# A minibinder against a Clostridium DUF4397 protein

The starting design is an 82-residue minibinder that rests two helices and a short C-terminal strand against its target, a DUF4397 domain-containing protein from Clostridium.

Target sequence: MFRESLPNLSSKVRFINAVPGTPNIDIYTGGNLLKSNLAFGTISEYIDFAPGDYVIDIYPSGTYDTAIFSGTLTVIPNSYSTASLITNNSELSFFVLRDTASKASLDISFLRFINLSPTSPLLSLSIRNRETLFDSVEYLETTGYYPLSPGIYNFTLSLSGATSISRTLSNVSLIPGEFETLYVVGVLNGEPEVGYILTRDGRQD

Starting design: DDDDSDEDIKKFIEYKIEILELLIKIYMDQGDFYTEEEAKKIIEDKRKELFELLKKGMKRKNLDEFFFKIFKFFAFFRIRYQ

A model of the two together, with the target as the first chain:
Amino acid sequence: MFRESLPNLSSKVRFINAVPGTPNIDIYTGGNLLKSNLAFGTISEYIDFAPGDYVIDIYPSGTYDTAIFSGTLTVIPNSYSTASLITNNSELSFFVLRDTASKASLDISFLRFINLSPTSPLLSLSIRNRETLFDSVEYLETTGYYPLSPGIYNFTLSLSGATSISRTLSNVSLIPGEFETLYVVGVLNGEPEVGYILTRDGRQD
Amino acid sequence: DDDDSDEDIKKFIEYKIEILELLIKIYMDQGDFYTEEEAKKIIEDKRKELFELLKKGMKRKNLDEFFFKIFKFFAFFRIRYQ
Repeated sequence: MFRESLPNLSSKVRFINAVPGTPNIDIYTGGNLLKSNLAFGTISEYIDFAPGDYVIDIYPSGTYDTAIFSGTLTVIPNSYSTASLITNNSELSFFVLRDTASKASLDISFLRFINLSPTSPLLSLSIRNRETLFDSVEYLETTGYYPLSPGIYNFTLSLSGATSISRTLSNVSLIPGEFETLYVVGVLNGEPEVGYILTRDGRQD
Repeated sequence: DDDDSDEDIKKFIEYKIEILELLIKIYMDQGDFYTEEEAKKIIEDKRKELFELLKKGMKRKNLDEFFFKIFKFFAFFRIRYQ
């Protein structure tokens, strides 16, 4: 049997700088600039990649003398991925997640939660006066998607441990038919203070 | 059922099952959490359970609680670094 060629072989990758205390970064592959000046706690647009293996080199923005990180990225055909630059045991690394390419035709929103805060060993996310949505999510761990009615939410972010800390994430907008991910970044009671990124996963149309 | 007809309850159930099917498909496609056979079994088991609850005169509130637990289960999945 003759197989037809795949209609869209191009994949999408975006990057997050989740390393507290880094300068803004420039991201390269094979000497080619992919993204410049990516600040801590921010996410790039999706960048087109052909499927394959890449060596990604990261430099302090405006320099090209010594990479602060060099690692491999495997790009799967017809995929959307988010590569987060993180610390693990005092070393920089990528935490790469597959994003859904789906959109729902339903009047419902989908939320995924990821703990990228290195000083927050266990995080829980709840809606005020309601049950916890995501419980005890470890550093460098993501959840599955949970369906929620679209709208504006005030979430409570909670830490369990030696010091009990609760933070409100105000005015979080969940959009109908969209898959969204909430990344928690930063340093609990430190600099930069714990915060979040909320973004839509997959197709941006 | 004071506020909802049997037809409204049926539509609500089918809508929630559609959401569940979408989530299962996403996880089957992305993480290989399920084989096609496992996905079919999960859906069939949940439809059967809902049919039994409907025979017992289930109200909209009971359906909401049922689906909340199901969707909470899928949100419990974890993917870790490394």

Binder helix 1 lies across the target's Leu106, Phe110, Pro147 and Phe179. Helix 3 meets the target's Tyr146, and the strand and tail form backbone hydrogen bonds with its Thr142 and Leu140. Throughout, residues numbered up to 82 are the binder's, and higher numbers are the target's.

All structures and binding outcomes here are computed, not measured. Each variant is made from the incumbent, the best design so far, and its substitutions carry forward only if it scores above that design.

## Helix 1 and the hydrophobic patch

What does Leu23→Ala do to helix 1? The leucine rests against the target's Phe110 and Pro147. The variant scores below the incumbent. Alanine only grazes Phe110 and misses Pro147, probably leaving this nonpolar patch less well covered.

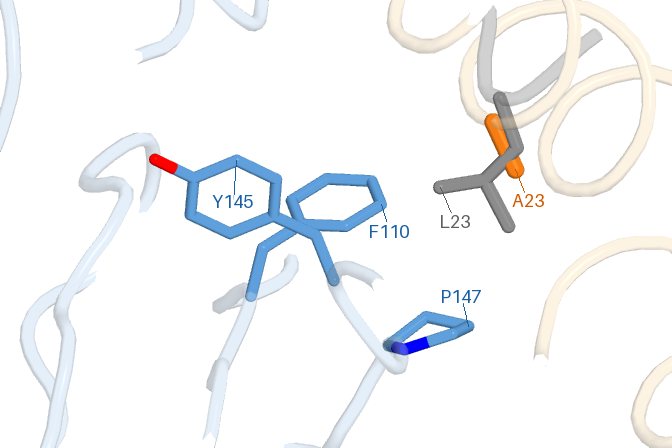
Leu23→Ala near target Phe110, Tyr145 and Pro147, with the old side chain gray, the new one orange and target residues blue. Each close-up shows one of several predicted models, with close polar atoms joined by dashes; some don't hold up in repeat predictions, and the text doesn't count them.

How does Tyr15→Phe fare? The tyrosine touches Leu106 and hydrogen-bonds to the backbone of Asp107. Predicted binding is about the same. Phenylalanine keeps the Leu106 contact but lacks the hydroxyl, suggesting that the hydrogen bond adds little.

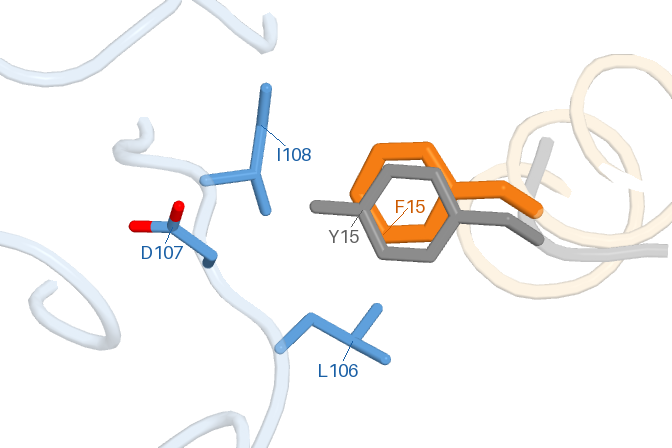
Tyr15→Phe beside target Leu106, Asp107 and Ile108.

## The strand and its neighbors

What follows from pairing Ala75→Glu with Arg78→Tyr? Ala75 sits against Phe134 and Tyr146, while Arg78 forms a salt bridge with Glu141 and a hydrogen bond to the Asp135 backbone. This variant is predicted to bind far worse. The model cannot place it reliably, so its contacts are unknown. A larger, charged side chain among aromatic rings is a plausible cause, though neither substitution is isolated.

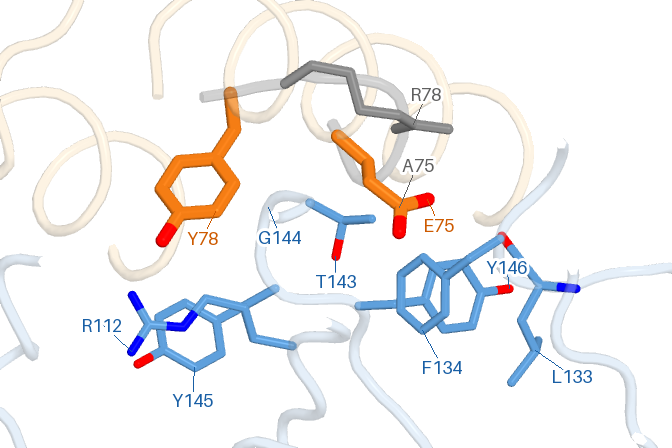
Ala75→Glu and Arg78→Tyr laid onto the incumbent's pose, near target Phe134, Thr143 and Tyr146.

And Arg78→Gln alone? It replaces the same arginine that holds Glu141 and Asp135. The variant scores level with the incumbent. Glutamine finds no lasting partner, so the salt bridge appears dispensable. That points toward Glu75 in the previous variant, without clearing the bulky Tyr78.

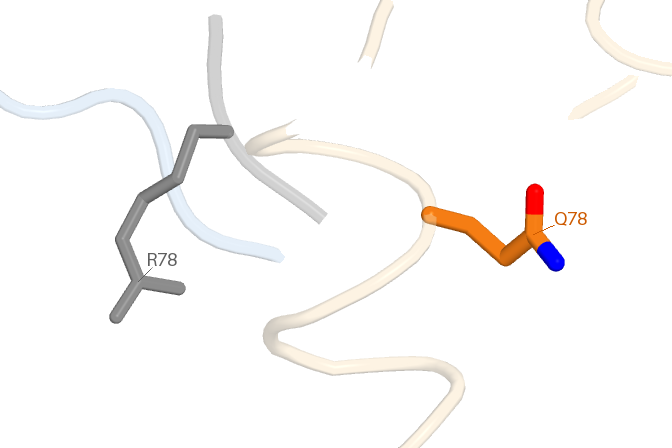
Arg78→Gln, with the old binder laid onto the new pose and no target residue close enough to draw.

What happens with Arg80→Lys and Tyr81→Ala? Arg80 pairs with the acidic Glu138 and Glu141. Tyr81 lies against Asn88, Ser93, Phe95 and Leu140, hydrogen-bonding to Ser93. By the model, binding is about as likely as before. Lysine keeps the Glu138 salt bridge, while alanine still touches Phe95 and retains the backbone bond to Leu140, which may be enough.

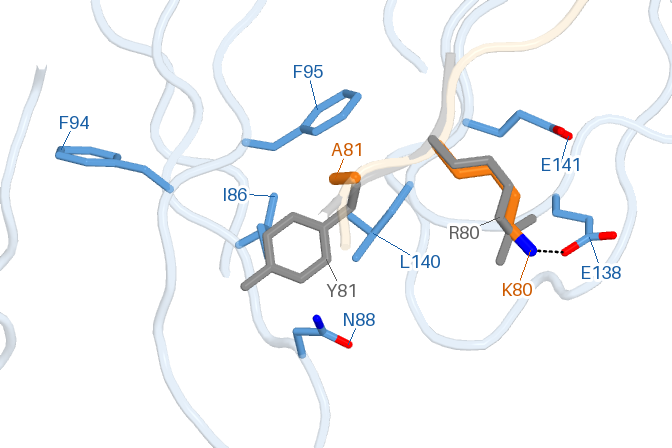
Arg80→Lys and Tyr81→Ala among target Asn88, Phe95, Glu138, Leu140 and Glu141.

How do Leu22→Met and Arg80→Met compare? Leu22 contacts Ala104, Phe110 and Phe179, and Arg80 bridges to Glu138 and Glu141. The pair is predicted to bind worse. Met22 trades Phe179 for Leu106, and the uncharged Met80 loses its hold on the target. Either the altered packing or the missing positive charge could be responsible.

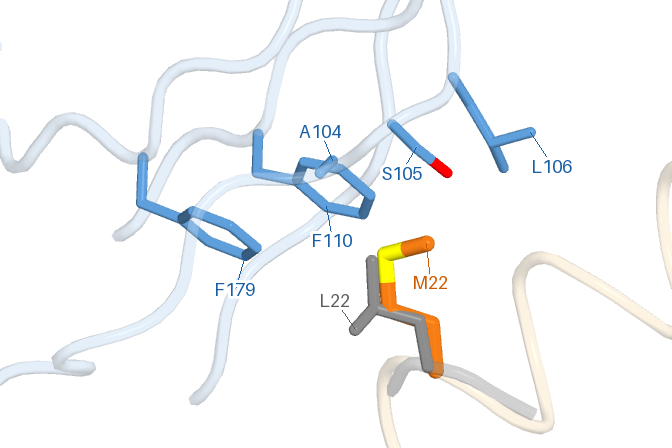
Leu22→Met near target Ala104, Leu106, Phe110 and Phe179.

## The faces of helices 1 and 3

What comes of Phe68→Lys with Phe77→Lys? Phe68 leans on Glu131 and Tyr146, whereas Phe77 bonds to Gly144 through its backbone alone. The variant scores above the incumbent and replaces it. Lys68 forms a salt bridge with Glu131, and Lys77 makes no consistent contact. A positive charge plausibly suits that acidic neighbor better than a ring does, but the two substitutions cannot be judged separately.

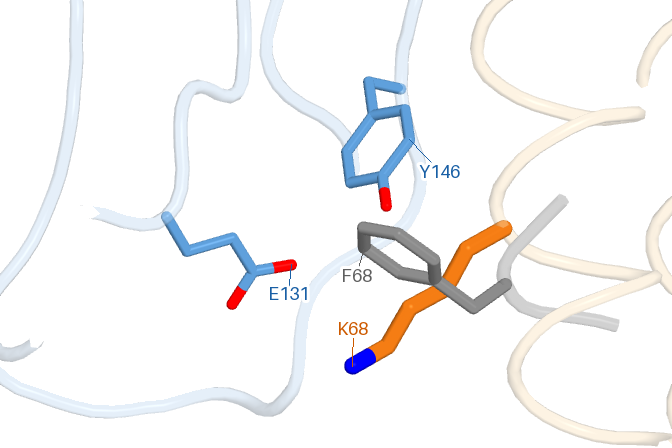
Phe68→Lys beside target Glu131 and Tyr146.

What is the effect of Tyr15→Trp plus Leu23→Phe? In the incumbent, Tyr15 touches Leu106 and Leu23 touches Phe110. The result is far less likely to bind, by the model. No dependable arrangement of the complex emerges. One or both larger side chains may crowd the face of helix 1.

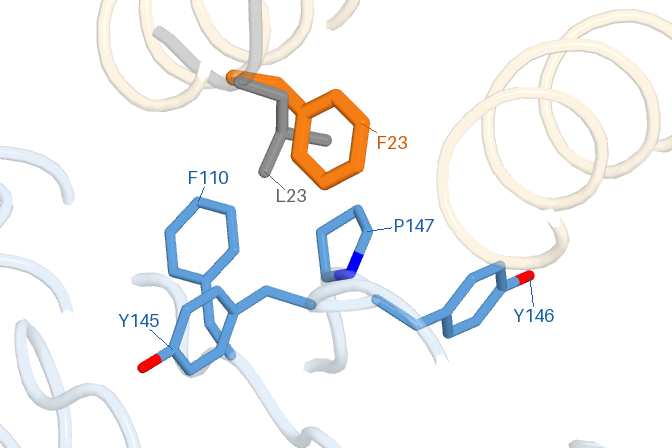
Leu23→Phe near target Phe110, Tyr145, Tyr146 and Pro147.

Where does Ile26→Ala lead? The isoleucine contacts Thr100, Ser102 and Phe179. This variant is predicted to bind better and becomes the incumbent. Alanine nestles against Thr100, Tyr145 and Phe179. The binder's Leu23 also reaches Tyr145 and its Asp29 hydrogen-bonds to Thr100, although Tyr27 lets go of Gly144 and Tyr145. The smaller side chain seems to let the helix settle differently.

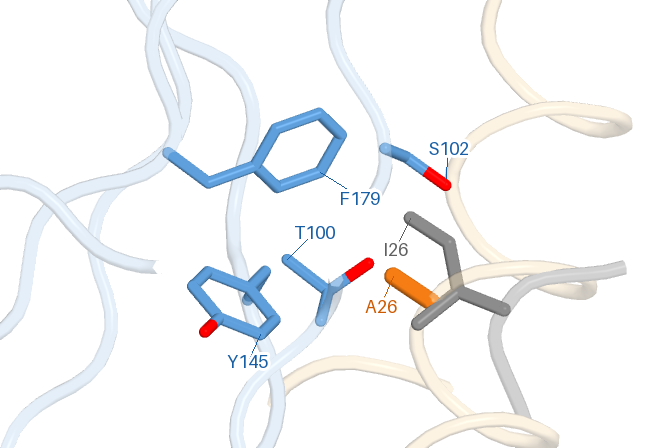
Ile26→Ala among target Thr100, Ser102, Tyr145 and Phe179.

What about Phe71→Tyr and Phe76→Ile in helix 3? Phe71 covers Tyr146 and Pro147, while Phe76 just brushes Leu133 and Phe134. The prediction hardly moves. Tyr71 keeps the same partners and Ile76 has none, suggesting that either ring serves at 71 and that position 76 offers the target little.

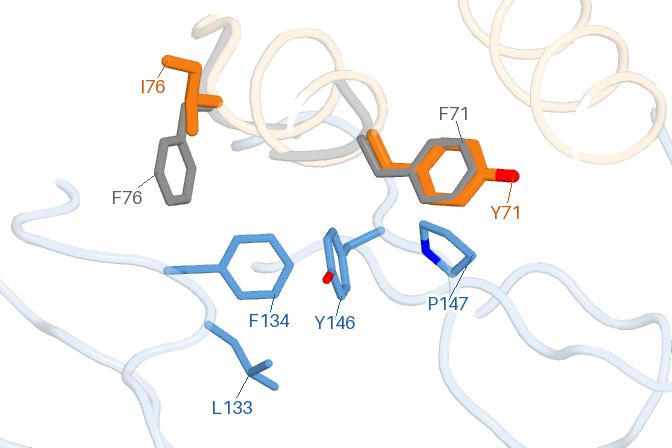
Phe71→Tyr and Phe76→Ile with target Leu133, Phe134, Tyr146 and Pro147.

## The Thr100 loop and the binder's tail

How does the design respond to Ala26→Pro with Tyr81→Ala? Ala26 meets Thr100, Tyr145 and Phe179, and Tyr81 spans Asn88, Ser93, Phe95 and Leu140. The variant scores about even with the incumbent. Proline keeps Thr100 and Tyr145, though Asp29 loses Thr100, and Ala81 again holds Phe95 and Leu140. Compact residues appear acceptable at both sites.

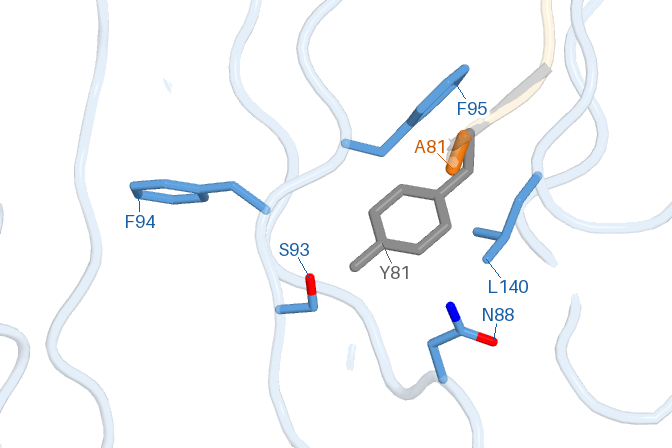
Tyr81→Ala beside target Asn88, Ser93, Phe95 and Leu140.

What if the substitutions are Ala26→His and Tyr81→Leu instead? Again, the alanine starts beside Thr100, Tyr145 and Phe179, and the tyrosine beside Phe95 and its neighbors. This combination scores far below the incumbent. Histidine touches Thr100 and Tyr145, but Asp29 loses its bonds to Thr100 and Ala101, and Leu81 disengages. Histidine's bulk may displace the helix, although the loosened tail could matter too.

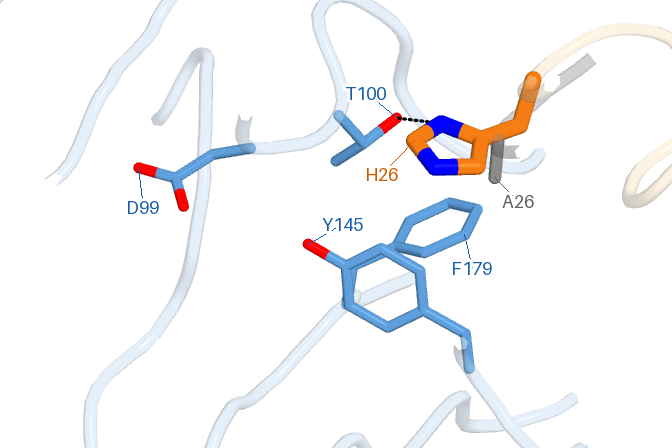
Ala26→His near target Asp99, Thr100, Tyr145 and Phe179.

## Behind and along the helical interface

What does Leu50→Ala change? This helix 2 leucine has no regular contact with the target. By the model, the variant is more likely to bind, and it takes over as incumbent. Alanine makes no contact either, so the interface does not explain the gain.

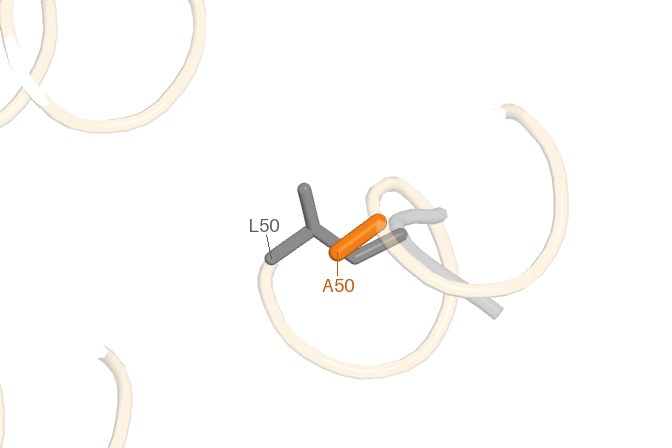
Leu50→Ala, with no target residue near enough to show.

How does Leu23→Ala play out in this background? The leucine now touches Phe110, Tyr145 and Pro147. Predicted binding is essentially unchanged, so leucine stays. Alanine once more only skims Phe110. Since the same substitution hurt the starting design, the changes adopted in between may have reduced the reliance on this side chain.

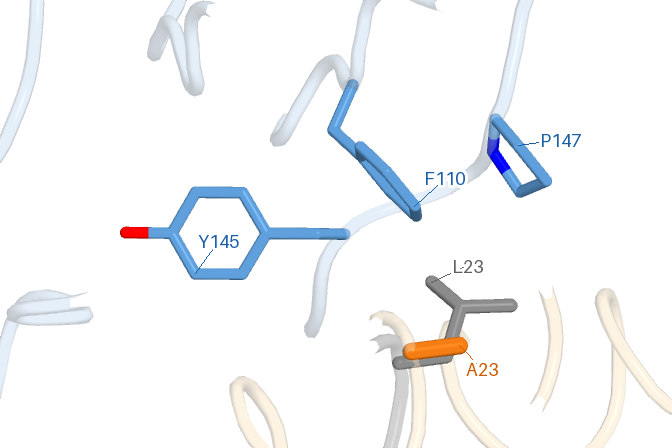
Leu23→Ala beside target Phe110, Tyr145 and Pro147.

What results from Tyr27→Leu with Phe76→Asp? Neither aromatic residue engages the target consistently in the incumbent. The variant is predicted to bind better, and both substitutions carry forward. Leu27 lightly touches Gly144, Asp76 has no partner, and the binder's Lys72 gains a hydrogen bond to the Leu133 backbone. That bond also appeared with Phe71→Tyr and Phe76→Ile, to no benefit, so the contacts leave the cause unclear.

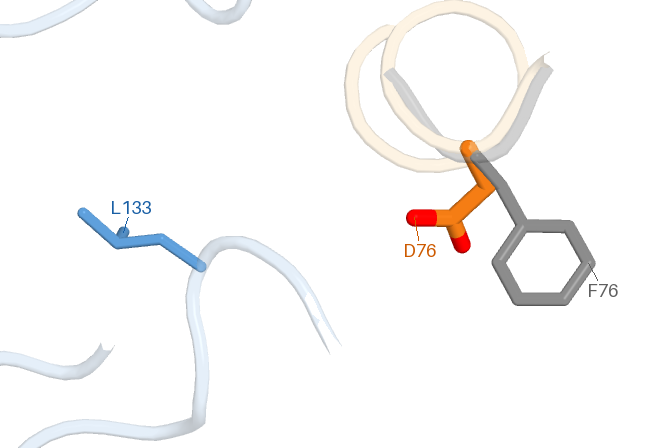
Phe76→Asp near target Leu133.

How does Ile19→Val perform? The isoleucine lies on Phe110 and Pro147. Variant and incumbent score much alike. Valine reaches both residues, so a slightly shorter branched side chain apparently does the same job.

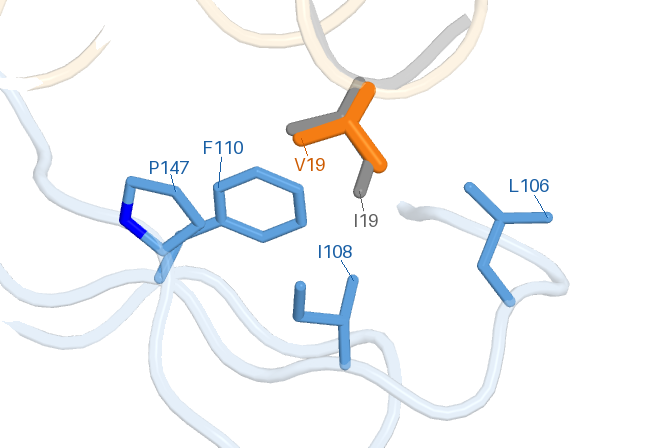
Ile19→Val among target Leu106, Ile108, Phe110 and Pro147.

What do Gln30→Met and Ile79→Ala do together? Gln30 hydrogen-bonds to Arg112 and touches Tyr145, while Ile79 rests on Thr142 and pairs with its backbone. The model finds binding about equally likely. Methionine stays against Arg112 and Tyr145 and gains a backbone hydrogen bond to Arg98. Ala79 keeps the backbone pairing, which probably matters more than its side chain.

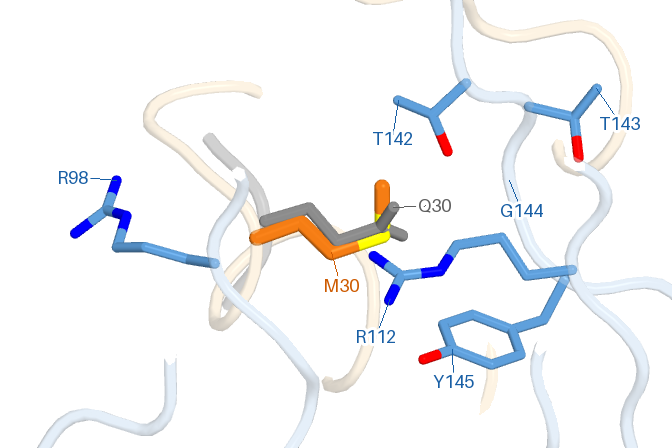
Gln30→Met near target Arg98, Arg112 and Tyr145.

## The whole interface

The best design overall carries Ile26→Ala, Tyr27→Leu, Leu50→Ala, Phe68→Lys, Phe76→Asp and Phe77→Lys. It is predicted to bind far better than the start, with a confidently modelled interface.

Final design: DDDDSDEDIKKFIEYKIEILELLIKALMDQGDFYTEEEAKKIIEDKRKEAFELLKKGMKRKNLDEFFKKIFKFFADKRIRYQ

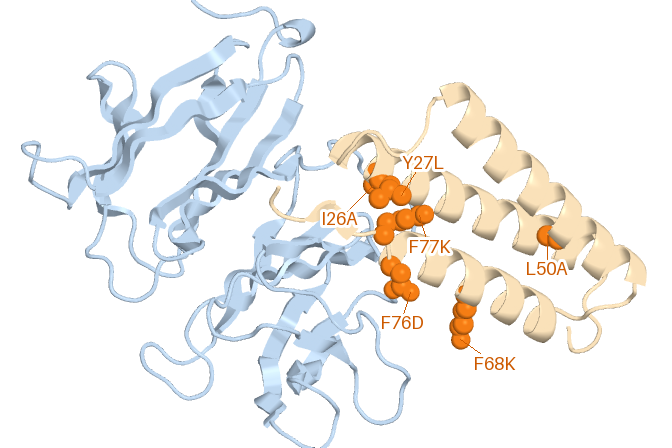
The final complex, with the target pale blue, the binder pale orange and side chains that differ from the start as orange spheres.

The predictions favor medium-sized aliphatic side chains at binder positions 19, 22 and 23, over the target patch around Phe110 and Pro147. They favor a small residue at 26, with Asp29 bonding to the target's Thr100 and Ala101. Either phenylalanine or tyrosine serves at 15, against Leu106, and at 71, against Tyr146 and Pro147. Designs with charged residues replacing phenylalanine at 68, 76 and 77 score higher, although none of those substitutions was tested alone.

Along the strand and tail, backbone bonds from 79 and 81 to the target's Thr142 and Leu140 persist even with alanine, and arginine or lysine at 80 suits its Glu138. The predictions argue for keeping 75 small and nonpolar, and for avoiding larger rings at 15 and 23, bulk at 26 and loss of the charge at 80, though these warnings rest largely on paired substitutions.